# A nanobody against a JAB1/Mov34/MPN/PAD-1 ubiquitin protease

A phenylalanine on a helix marks this site on the target, a bacterial JAB1/Mov34/MPN/PAD-1 ubiquitin protease. The starting nanobody gathers around that ring and extends its CDR2 toward neighbouring loops and strands. All structures and binding outcomes here are predicted rather than measured.

Target: MIIINQQQIQEIVRHSRDCLPNEGCGLLGGIWAGECKMVKKVYLMRNIDESPEHFSMDAREQFAAVADMRKNGWNLLGNFHSHPATPSRPSLEDVRLAFDPSLSYLILSLLQPDCPVLNSFLICSNDVKKEKMIHSEWVPYG

Starting nanobody: QVQLQESGGGLVQPGGSLRLSCAASGTTYGFILMGWYRQAPGKERELVASILTAILPNYAESVEGRFTISRDNVKNTLYLQMNSLKPEDTAMYYCRDYWDDSWGQGTQVTVSS

Co-folded model of the target and the binder:
Amino acid sequence: MIIINQQQIQEIVRHSRDCLPNEGCGLLGGIWAGECKMVKKVYLMRNIDESPEHFSMDAREQFAAVADMRKNGWNLLGNFHSHPATPSRPSLEDVRLAFDPSLSYLILSLLQPDCPVLNSFLICSNDVKKEKMIHSEWVPYG
Amino acid sequence: QVQLQESGGGLVQPGGSLRLSCAASGTTYGFILMGWYRQAPGKERELVASILTAILPNYAESVEGRFTISRDNVKNTLYLQMNSLKPEDTAMYYCRDYWDDSWGQGTQVTVSS
């Protein structure tokens, strides 16, 4: 399961809205407490594809995020991206690109921009499971 | 700490192909963010390609469309497929694990007629 607080959710939502009509993306850094992932920092990334259906991250920004995680003693916990026009579900390409079944794959749907939907997924080979997401401060988002 | 070993370099004619391999041993943490770099004589080491899970790979403009980075998580091996090779691709090629900040020893690629 993954623990994320209200401020971190707002960073994801605001960044992803600002990227419209393109996908927003970023990385999640933090710590493991047993089987629980605790998000310590959201790394907001520029989508260099500039696409509503695809994303890739600038290599220098990826390197900087990984270096920051190492400096703070954090792990890479997962990534996020937004779907401007589709529900919060992984695409076939998202599943194909997933190499680490321990990582959380967060997908924010902006199909209704005023009612964003954020879900987390675990991907093992072609098997997709919705991961339990715990909000440290509860706020209704739809 | 992860240990990296490159292989697959050699001498090839222009227009030819090579496939580089980078075998990783040690912790699997080292396979989160990986890259291929190259260094030609008298030049600085430059990024050729990088890959992070669930994200499309990055390529240097000079190799885009010709080179493909990939990984095999079962074998803990990173690959660089190099097609349509040109003399300017001649360099020592290194793999890097950003998590451990580890480098391989390198493999020489030489493209000449």
């Amino acid at each position: 399961m993954i623990i994320i607080n209200q401020q971190q959710i707002q960073e994801i939502v605001r960044h992803s809205r600002d990227c419209l009509p393109n996908e927003g993306c970023g990385l999640l850094g933090g710590i493991w407490a047993g089987e629980c992932k605790m998000v310590k920092k959201v790394y907001l990334m520029r989508n260099i594809d500039e696409s509503p259906e695809h994303f890739s991250m600038d290599a220098r920004e990826q390197f900087a995020a990984v270096a920051d995680m190492r400096k703070n003693g954090w792990n890479l916990l997962g990534n996020f991206h937004s779907h401007p026009a589709t529900p919060s579900r992984p695409s076939l390409e998202d599943v194909r690109l997933a190499f680490d079944p321990s990582l959380s794959y967060l997908i924010l749907s902006l199909l209704q921009p005023d009612c964003p939907v954020l879900n987390s997924f675990l991907i093992c080979s072609n098997d997709v499971k919705k991961e339990k997401m715990i909000h440290s401060e509860w706020v209704p988002y739809g | 700490q992860v240990q990296l070993q490159e292989s697959g370099g050699g001498l090839v004619q222009p227009g030819g192909s090579l496939r580089l391999s980078c075998a990783a041993s040690g912790t699997t943490y080292g396979f989160i963010l990986m890259g291929w770099y190259r260094q030609a004589p008298g030049k600085e080491r430059e990024l050729v390609a990088s890959i992070l899970t669930a994200i499309l790979p990055n390529y240097a403009e000079s190799v885009e469309g010709r080179f493909t980075i990939s990984r095999d998580n079962v074998k803990n091996t990173l690959y660089l497929q190099m097609n349509s090779l040109k003399p300017e691709d001649t360099a020592m090629y290194y793999c890097r694990d950003y998590w451990d900040d580890s480098w391989g020893q390198g493999t020489q690629v030489t493209v000449s007629s």

Numbering is sequential along each chain and follows no antibody scheme. Each candidate mutates the incumbent, the best binder so far, and is compared with it.

## 1. Ala54Val/Leu56Phe

For the Ala54Val/Leu56Phe variant, predicted binding strength shrinks, and the starting design stays. Both original CDR2 residues rest on target Leu97, and Ala54 also hydrogen-bonds to it, backbone to backbone. The candidate has no reliable pose; either larger side chain could crowd this close approach.

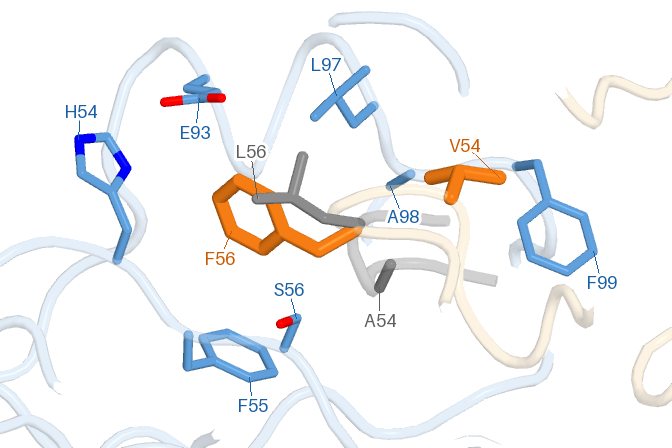
Ala54Val/Leu56Phe near target Phe55 and Leu97, with old side chains gray, new ones orange and target residues blue. In every panel, a dashed line is a polar contact in that particular model; some don't hold up in repeat predictions, and the text doesn't count them.

## 2. Leu52Asp

My guess is that Leu52Asp greatly weakens binding, so it is dropped. Binder Leu52 lies against target Leu27 and Gln62, whereas the aspartate version cannot be placed with confidence. Burying a charge in this partly hydrophobic spot is probably costly.

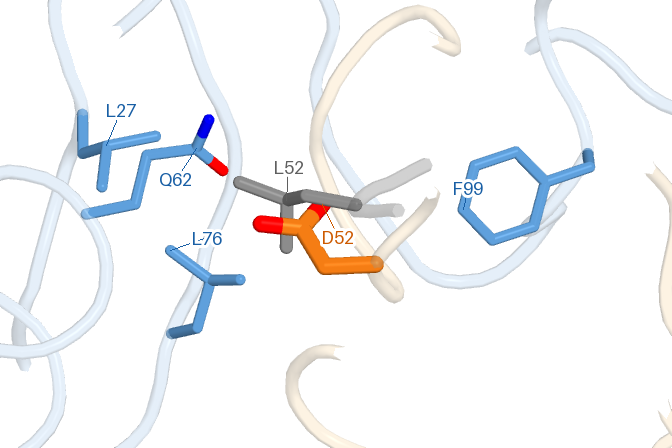
Leu52Asp beside target Leu27, Gln62 and Leu76.

## 3. Leu33Phe/Ser50Asp

As far as binding the target goes, Leu33Phe/Ser50Asp is predicted to be highly detrimental, and is discarded. Both original residues touch Phe63, the target's helical phenylalanine, and Leu33 also meets target Gln62 and Val66. No dependable pose emerges, perhaps because of the added bulk, the added charge or both.

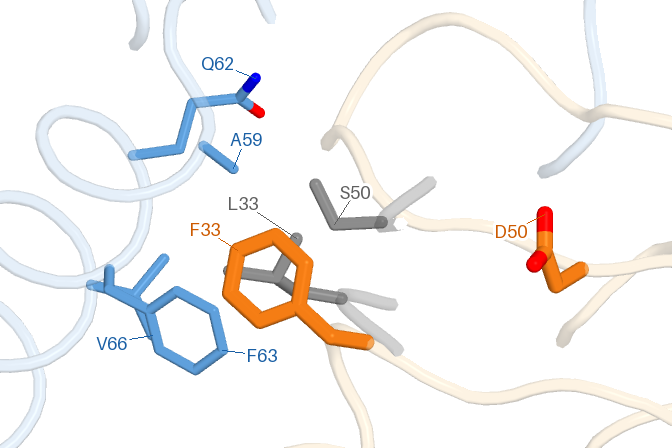
Leu33Phe/Ser50Asp near target Gln62, Phe63 and Val66.

## 4. Asn58Ser/Asp100Asn

Adding Asn58Ser/Asp100Asn should make binding weaker, so the incumbent stands. Binder Asn58 hydrogen-bonds to target Gln62 and the backbone of target Met57, while binder Asp100 only grazes target Arg70. The new pose is uncertain. Serine may be too short for those bonds, though the lost charge could also matter.

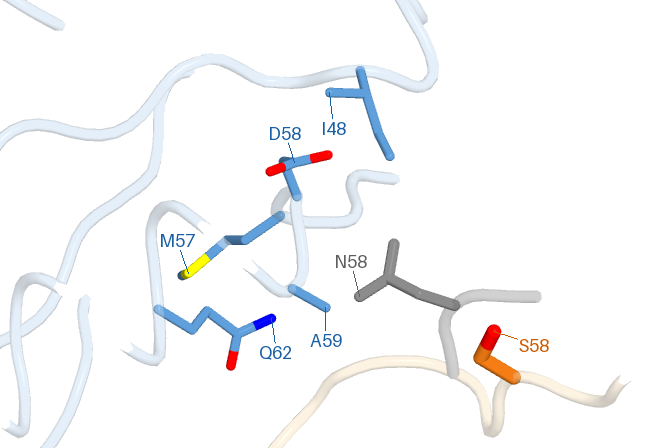
Asn58Ser near target Met57, Ala59 and Gln62.

## 5. Ala54Gly

After Ala54Gly, the binder is expected to show a large gain in affinity, and this becomes the incumbent. Glycine gives up alanine's packing on target Leu97 and Tyr105 but keeps the backbone bond to Leu97. Binder Ile51 now reaches target Phe99, and binder Thr53 bonds to the backbone of target Asp100. Removing the methyl seems to let CDR2 settle closer.

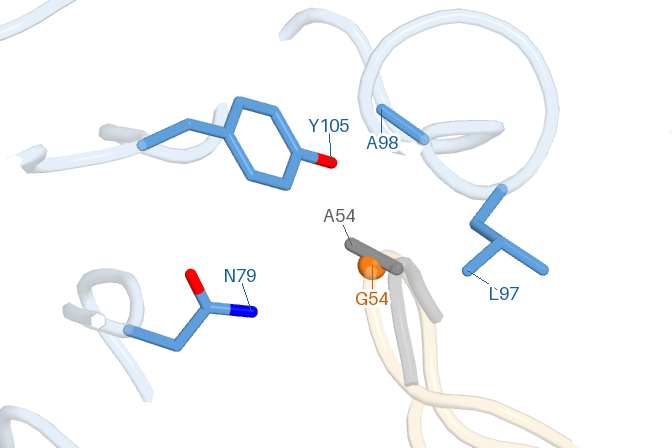
Ala54Gly beside target Leu97 and Tyr105.

## 6. Pro57Leu

With Pro57Leu, computed binding strength falls steeply, and proline stays. It merely brushes target Leu97, so contacts do not explain why the candidate lacks a credible pose. Its ring may hold CDR2 in shape.

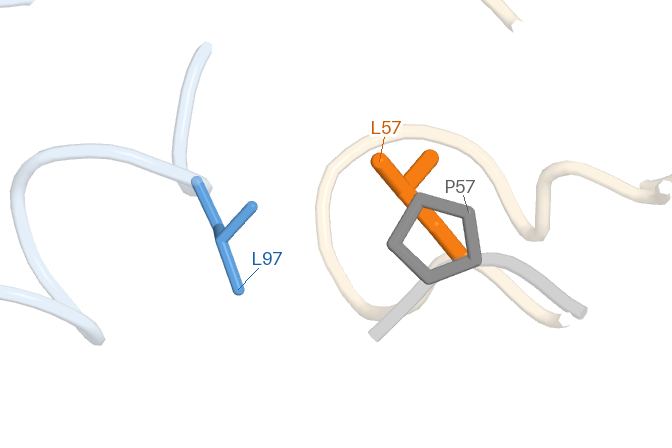
Pro57Leu near target Leu97.

## 7. Asn58Asp/Tyr98Lys

I expect Asn58Asp/Tyr98Lys to weaken binding severely, and neither mutation is kept. The model finds no convincing pose. Aspartate lacks the hydrogen-bond donor that asparagine offers near target Met57 and Gln62, and lysine removes a ring lying against target Phe63. Either loss could be responsible.

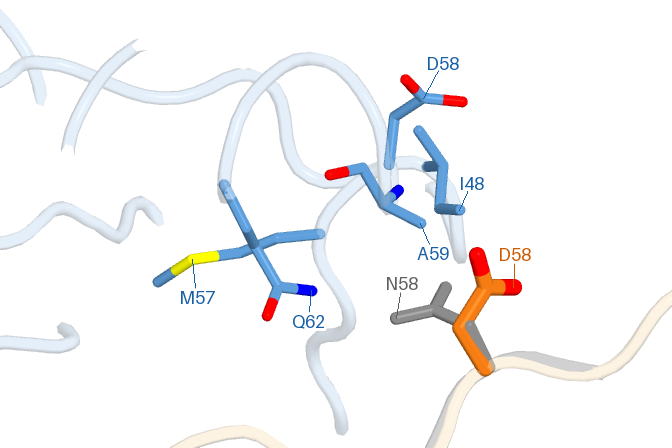
Asn58Asp laid onto the earlier design's pose, near target Met57 and Gln62.

## 8. Leu56Phe/Trp99Phe

For binding, Leu56Phe/Trp99Phe is predicted to be about neutral, leaving the incumbent in place. Binder Phe56 keeps target Leu97 and trades Ser56 for Glu93. Binder Phe99 keeps target Val66 and trades Met69, Trp74 and Asn75 for Leu76. With phenylalanine apparently tolerated at 56, valine looks the likelier problem in candidate 1.

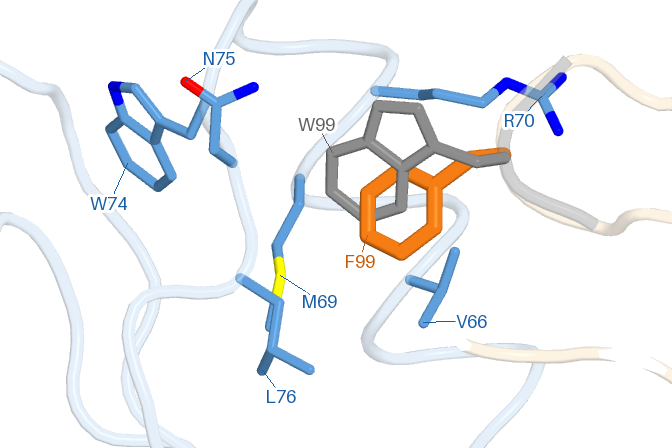
Trp99Phe near target Val66, Met69, Trp74 and Leu76.

## 9. Leu52Val/Pro57Val

Introducing Leu52Val/Pro57Val should make binding much weaker, and the pair is set aside. No trustworthy pose results. Valine may fall short of target Leu27 and Gln62, which leucine reaches, but losing the proline could be enough, as candidate 6 suggests.

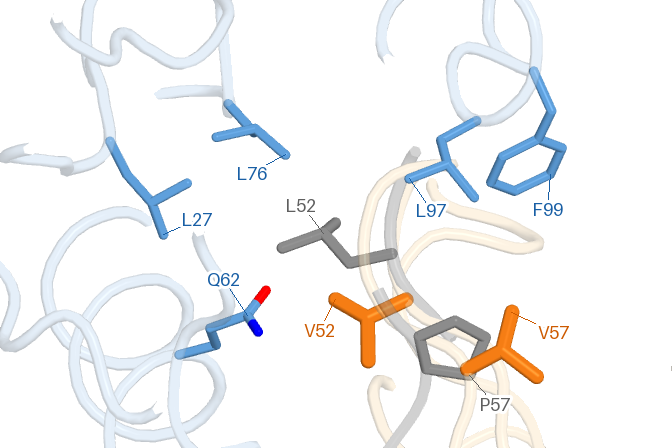
Leu52Val/Pro57Val near target Leu27, Gln62 and Leu97.

## 10. Tyr29Arg/Gly54Ala

After Tyr29Arg/Gly54Ala, the binder shows a predicted loss in affinity, so the incumbent holds. Tyrosine lightly touches target Trp32, Asn75, Leu76 and Ser102; arginine skims only Trp32. Alanine regains contact with target Tyr105, yet candidate 5 suggests that its methyl is a liability.

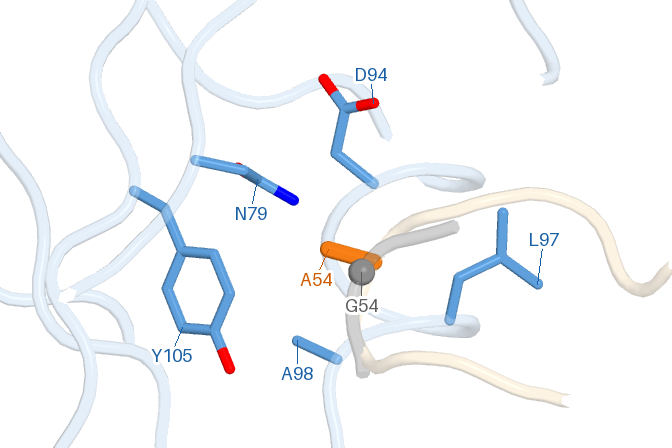
Gly54Ala beside target Leu97 and Tyr105.

## 11. Tyr98Phe/Trp99Gln

For Tyr98Phe/Trp99Gln, modelled binding strength grows, and both mutations carry forward. Like tyrosine, binder Phe98 lies on target Phe63 and makes a backbone hydrogen bond to target Arg70. Glutamine exchanges tryptophan's broad packing for a hydrogen bond to the backbone of target Trp74, and binder Ile32 gains target Leu103. Exposed backbone here may suit a polar partner.

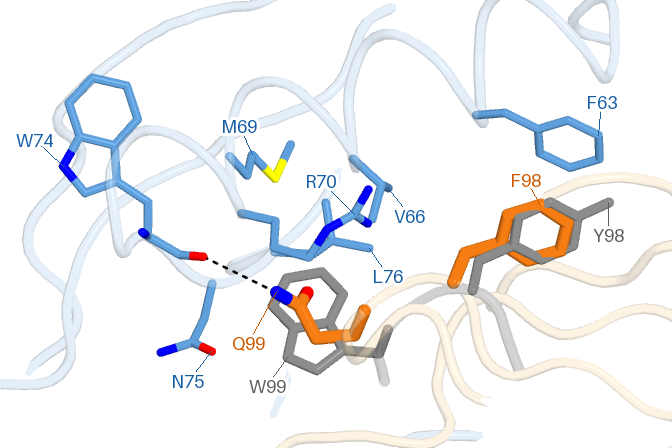
Tyr98Phe/Trp99Gln near target Phe63, Arg70 and Trp74.

## 12. Tyr29His/Thr53Ser

My guess is that Tyr29His/Thr53Ser strengthens binding, making it the incumbent. Histidine keeps tyrosine's packing on target Trp32, adds a hydrogen bond to it and touches target Asn75. Serine sheds some packing but preserves threonine's hydrogen bonds with target Asn79, Phe99, Asp100 and Tyr105. Either mutation may supply the gain, which comes despite binder Arg96 now lying near the like-charged target Arg70.

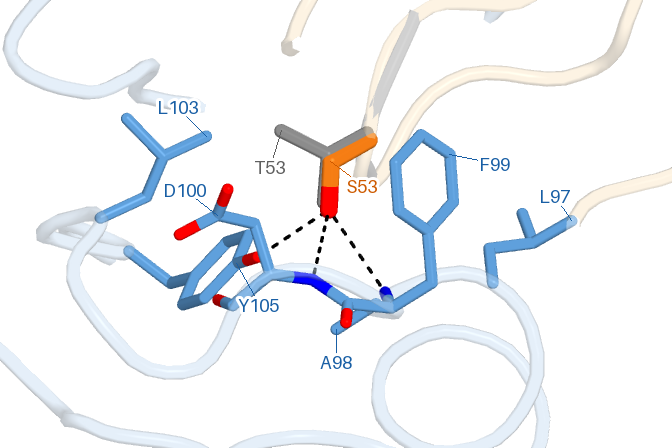
Thr53Ser among target Phe99, Asp100 and Tyr105.

## 13. Ile55Leu

As for binding the target, Ile55Leu is computed to be roughly neutral and is not adopted. Both isomers rest on target Phe55 and Met57, which seem to accept either hydrophobic shape. Leucine adds target Asn79, while binder Leu56 loses target Ser56.

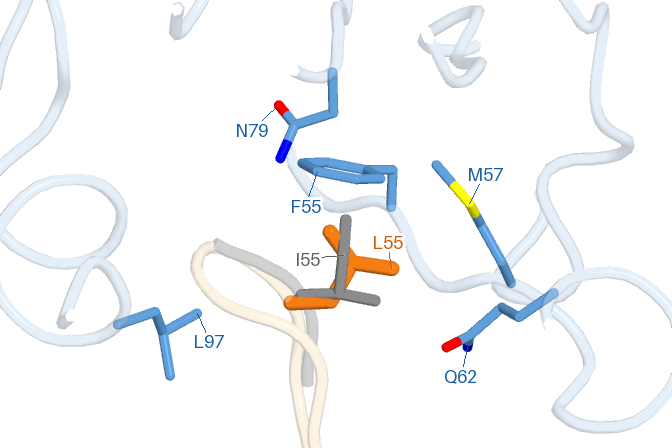
Ile55Leu beside target Phe55, Met57 and Asn79.

## 14. Phe31Tyr/Ser50Asp

Adding Phe31Tyr/Ser50Asp should make binding far weaker, and it goes no further. Binder residue 31 loses its faint touch on target Phe99. Aspartate still meets target Phe63, but a carboxylate is a poor partner for an aromatic face. Ser50Asp also appears in candidate 3, making it the main suspect, though it is never tested alone.

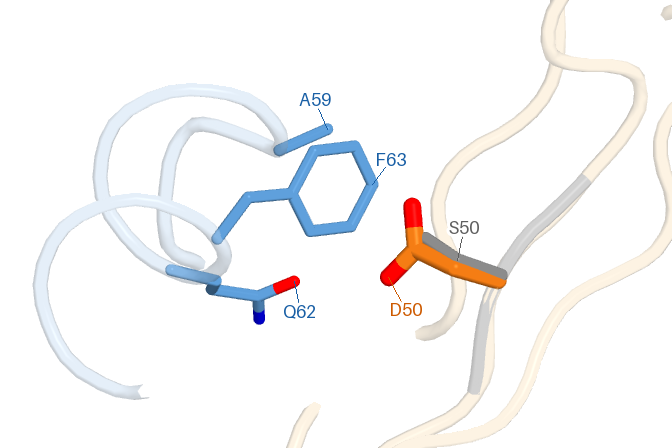
Ser50Asp near target Ala59, Gln62 and Phe63.

## 15. Leu56Pro/Asp100Ser

After Leu56Pro/Asp100Ser, the binder should show a gain in affinity, and the pair joins the incumbent. Proline keeps leucine's contacts with target Ser56 and Leu97, adds target Phe55 and may stiffen CDR2. Serine, like aspartate, hardly meets target Arg70, while binder Ile32 gains target Asp100. Proline is the more visible change, but its share is not isolated.

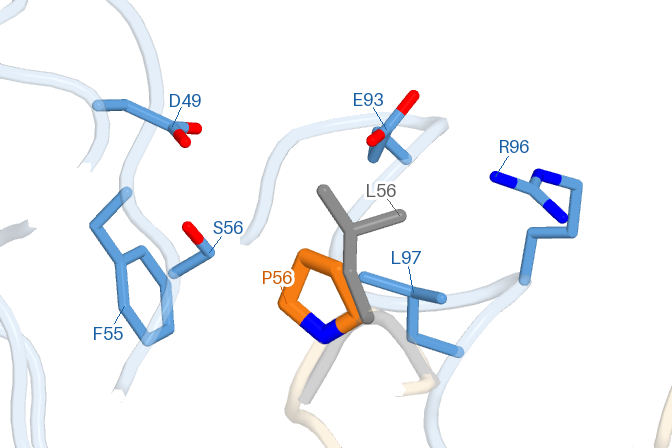
Leu56Pro near target Phe55, Ser56 and Leu97.

## 16. Ser53Arg/Phe98Tyr

For Ser53Arg/Phe98Tyr, predicted binding strength drops sharply, and the incumbent remains. Arginine forms a salt bridge with target Asp100 but forfeits serine's hydrogen-bond network. Binder Tyr98 stays on target Phe63 without the backbone bond to target Arg70, and binder His29 loses target Trp32. The long arginine may push the binder out of position.

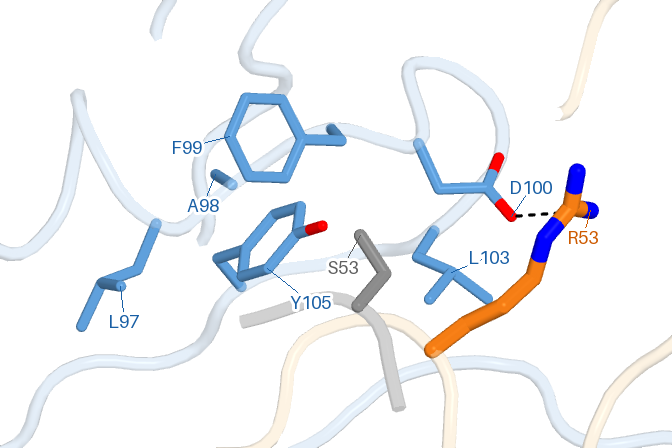
Ser53Arg among target Phe99, Asp100 and Tyr105.

## 17. Phe98Tyr

I expect Phe98Tyr alone to leave binding essentially unchanged, so phenylalanine stays. Either residue contacts target Phe63 and keeps the backbone bond to target Arg70. This points to arginine as the cause of candidate 16's loss and glutamine as the source of candidate 11's gain.

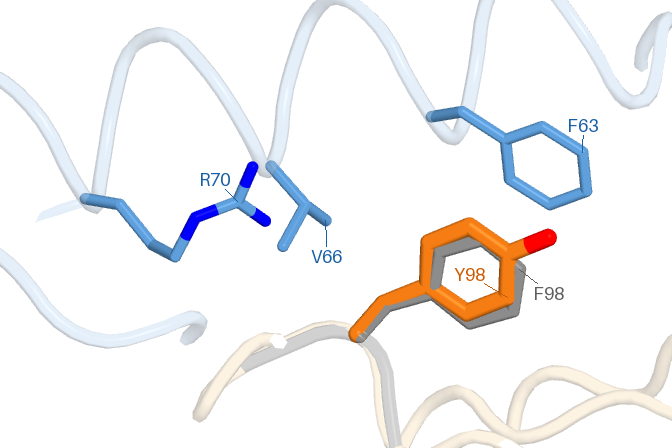
Phe98Tyr beside target Phe63 and Arg70.

## 18. Phe31Lys/Ser53Arg

Where binding is concerned, Phe31Lys/Ser53Arg is predicted to be very detrimental and is rejected. Lysine loses phenylalanine's light contacts with target Phe99 and Asp100. Arginine again pairs with target Asp100 and now bonds to target Ser102, but serine's network is gone and binder His29 and Ile32 lose packing. The salt bridge appears to be poor compensation, though lysine may contribute.

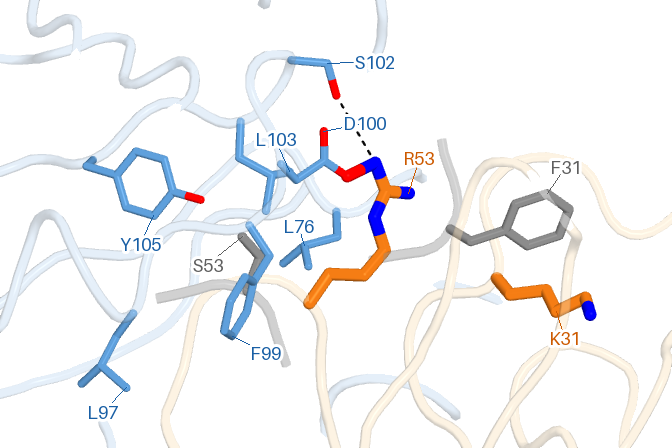
Phe31Lys/Ser53Arg near target Phe99, Asp100 and Ser102.

## The resulting design

Candidate 15 is the best overall, with a confidently modelled interface and much stronger predicted binding than the start. It carries Tyr29His/Thr53Ser/Ala54Gly/Leu56Pro/Tyr98Phe/Trp99Gln/Asp100Ser.

Final nanobody: QVQLQESGGGLVQPGGSLRLSCAASGTTHGFILMGWYRQAPGKERELVASILSGIPPNYAESVEGRFTISRDNVKNTLYLQMNSLKPEDTAMYYCRDFQSDSWGQGTQVTVSS

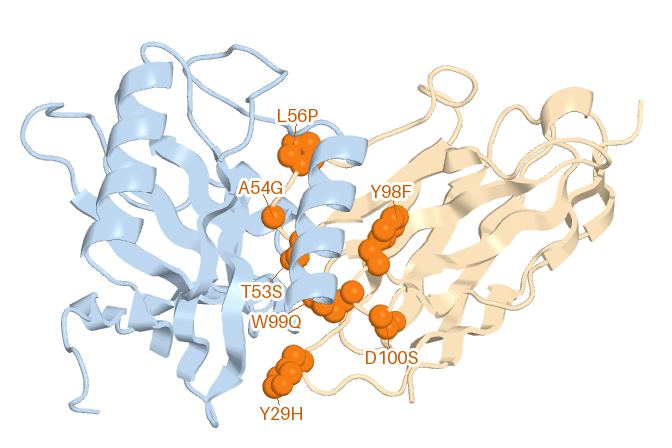
The final complex, with the target pale blue, the binder pale orange and side chains that differ from the start as orange spheres.

## What this target wants

The predictions favor a compact CDR2 against the target's Leu97 to Tyr105 stretch. Binder Gly54 is the clearest single gain, and position 53 suits a small hydroxyl side chain. They also favor Leu52 against target Leu27, isoleucine or leucine at 55 against target Phe55 and Met57, prolines at 56 and 57, and Asn58 bonding to target Met57 and Gln62.

Around target Phe63, the preferred binder residues are uncharged: Leu33, Leu47, Ser50 and either phenylalanine or tyrosine at 98. At the edges, the models favor hydrogen bonds from binder Gln99 to the target's Trp74 backbone and from binder His29 to target Trp32, although His29 is tested only in a pair.

The predictions argue against aspartate at 52, any side chain at 54 and replacing Pro57. On evidence from paired mutations, they also disfavor aspartate at 50, replacing Asn58, and arginine at 53, even with its salt bridge.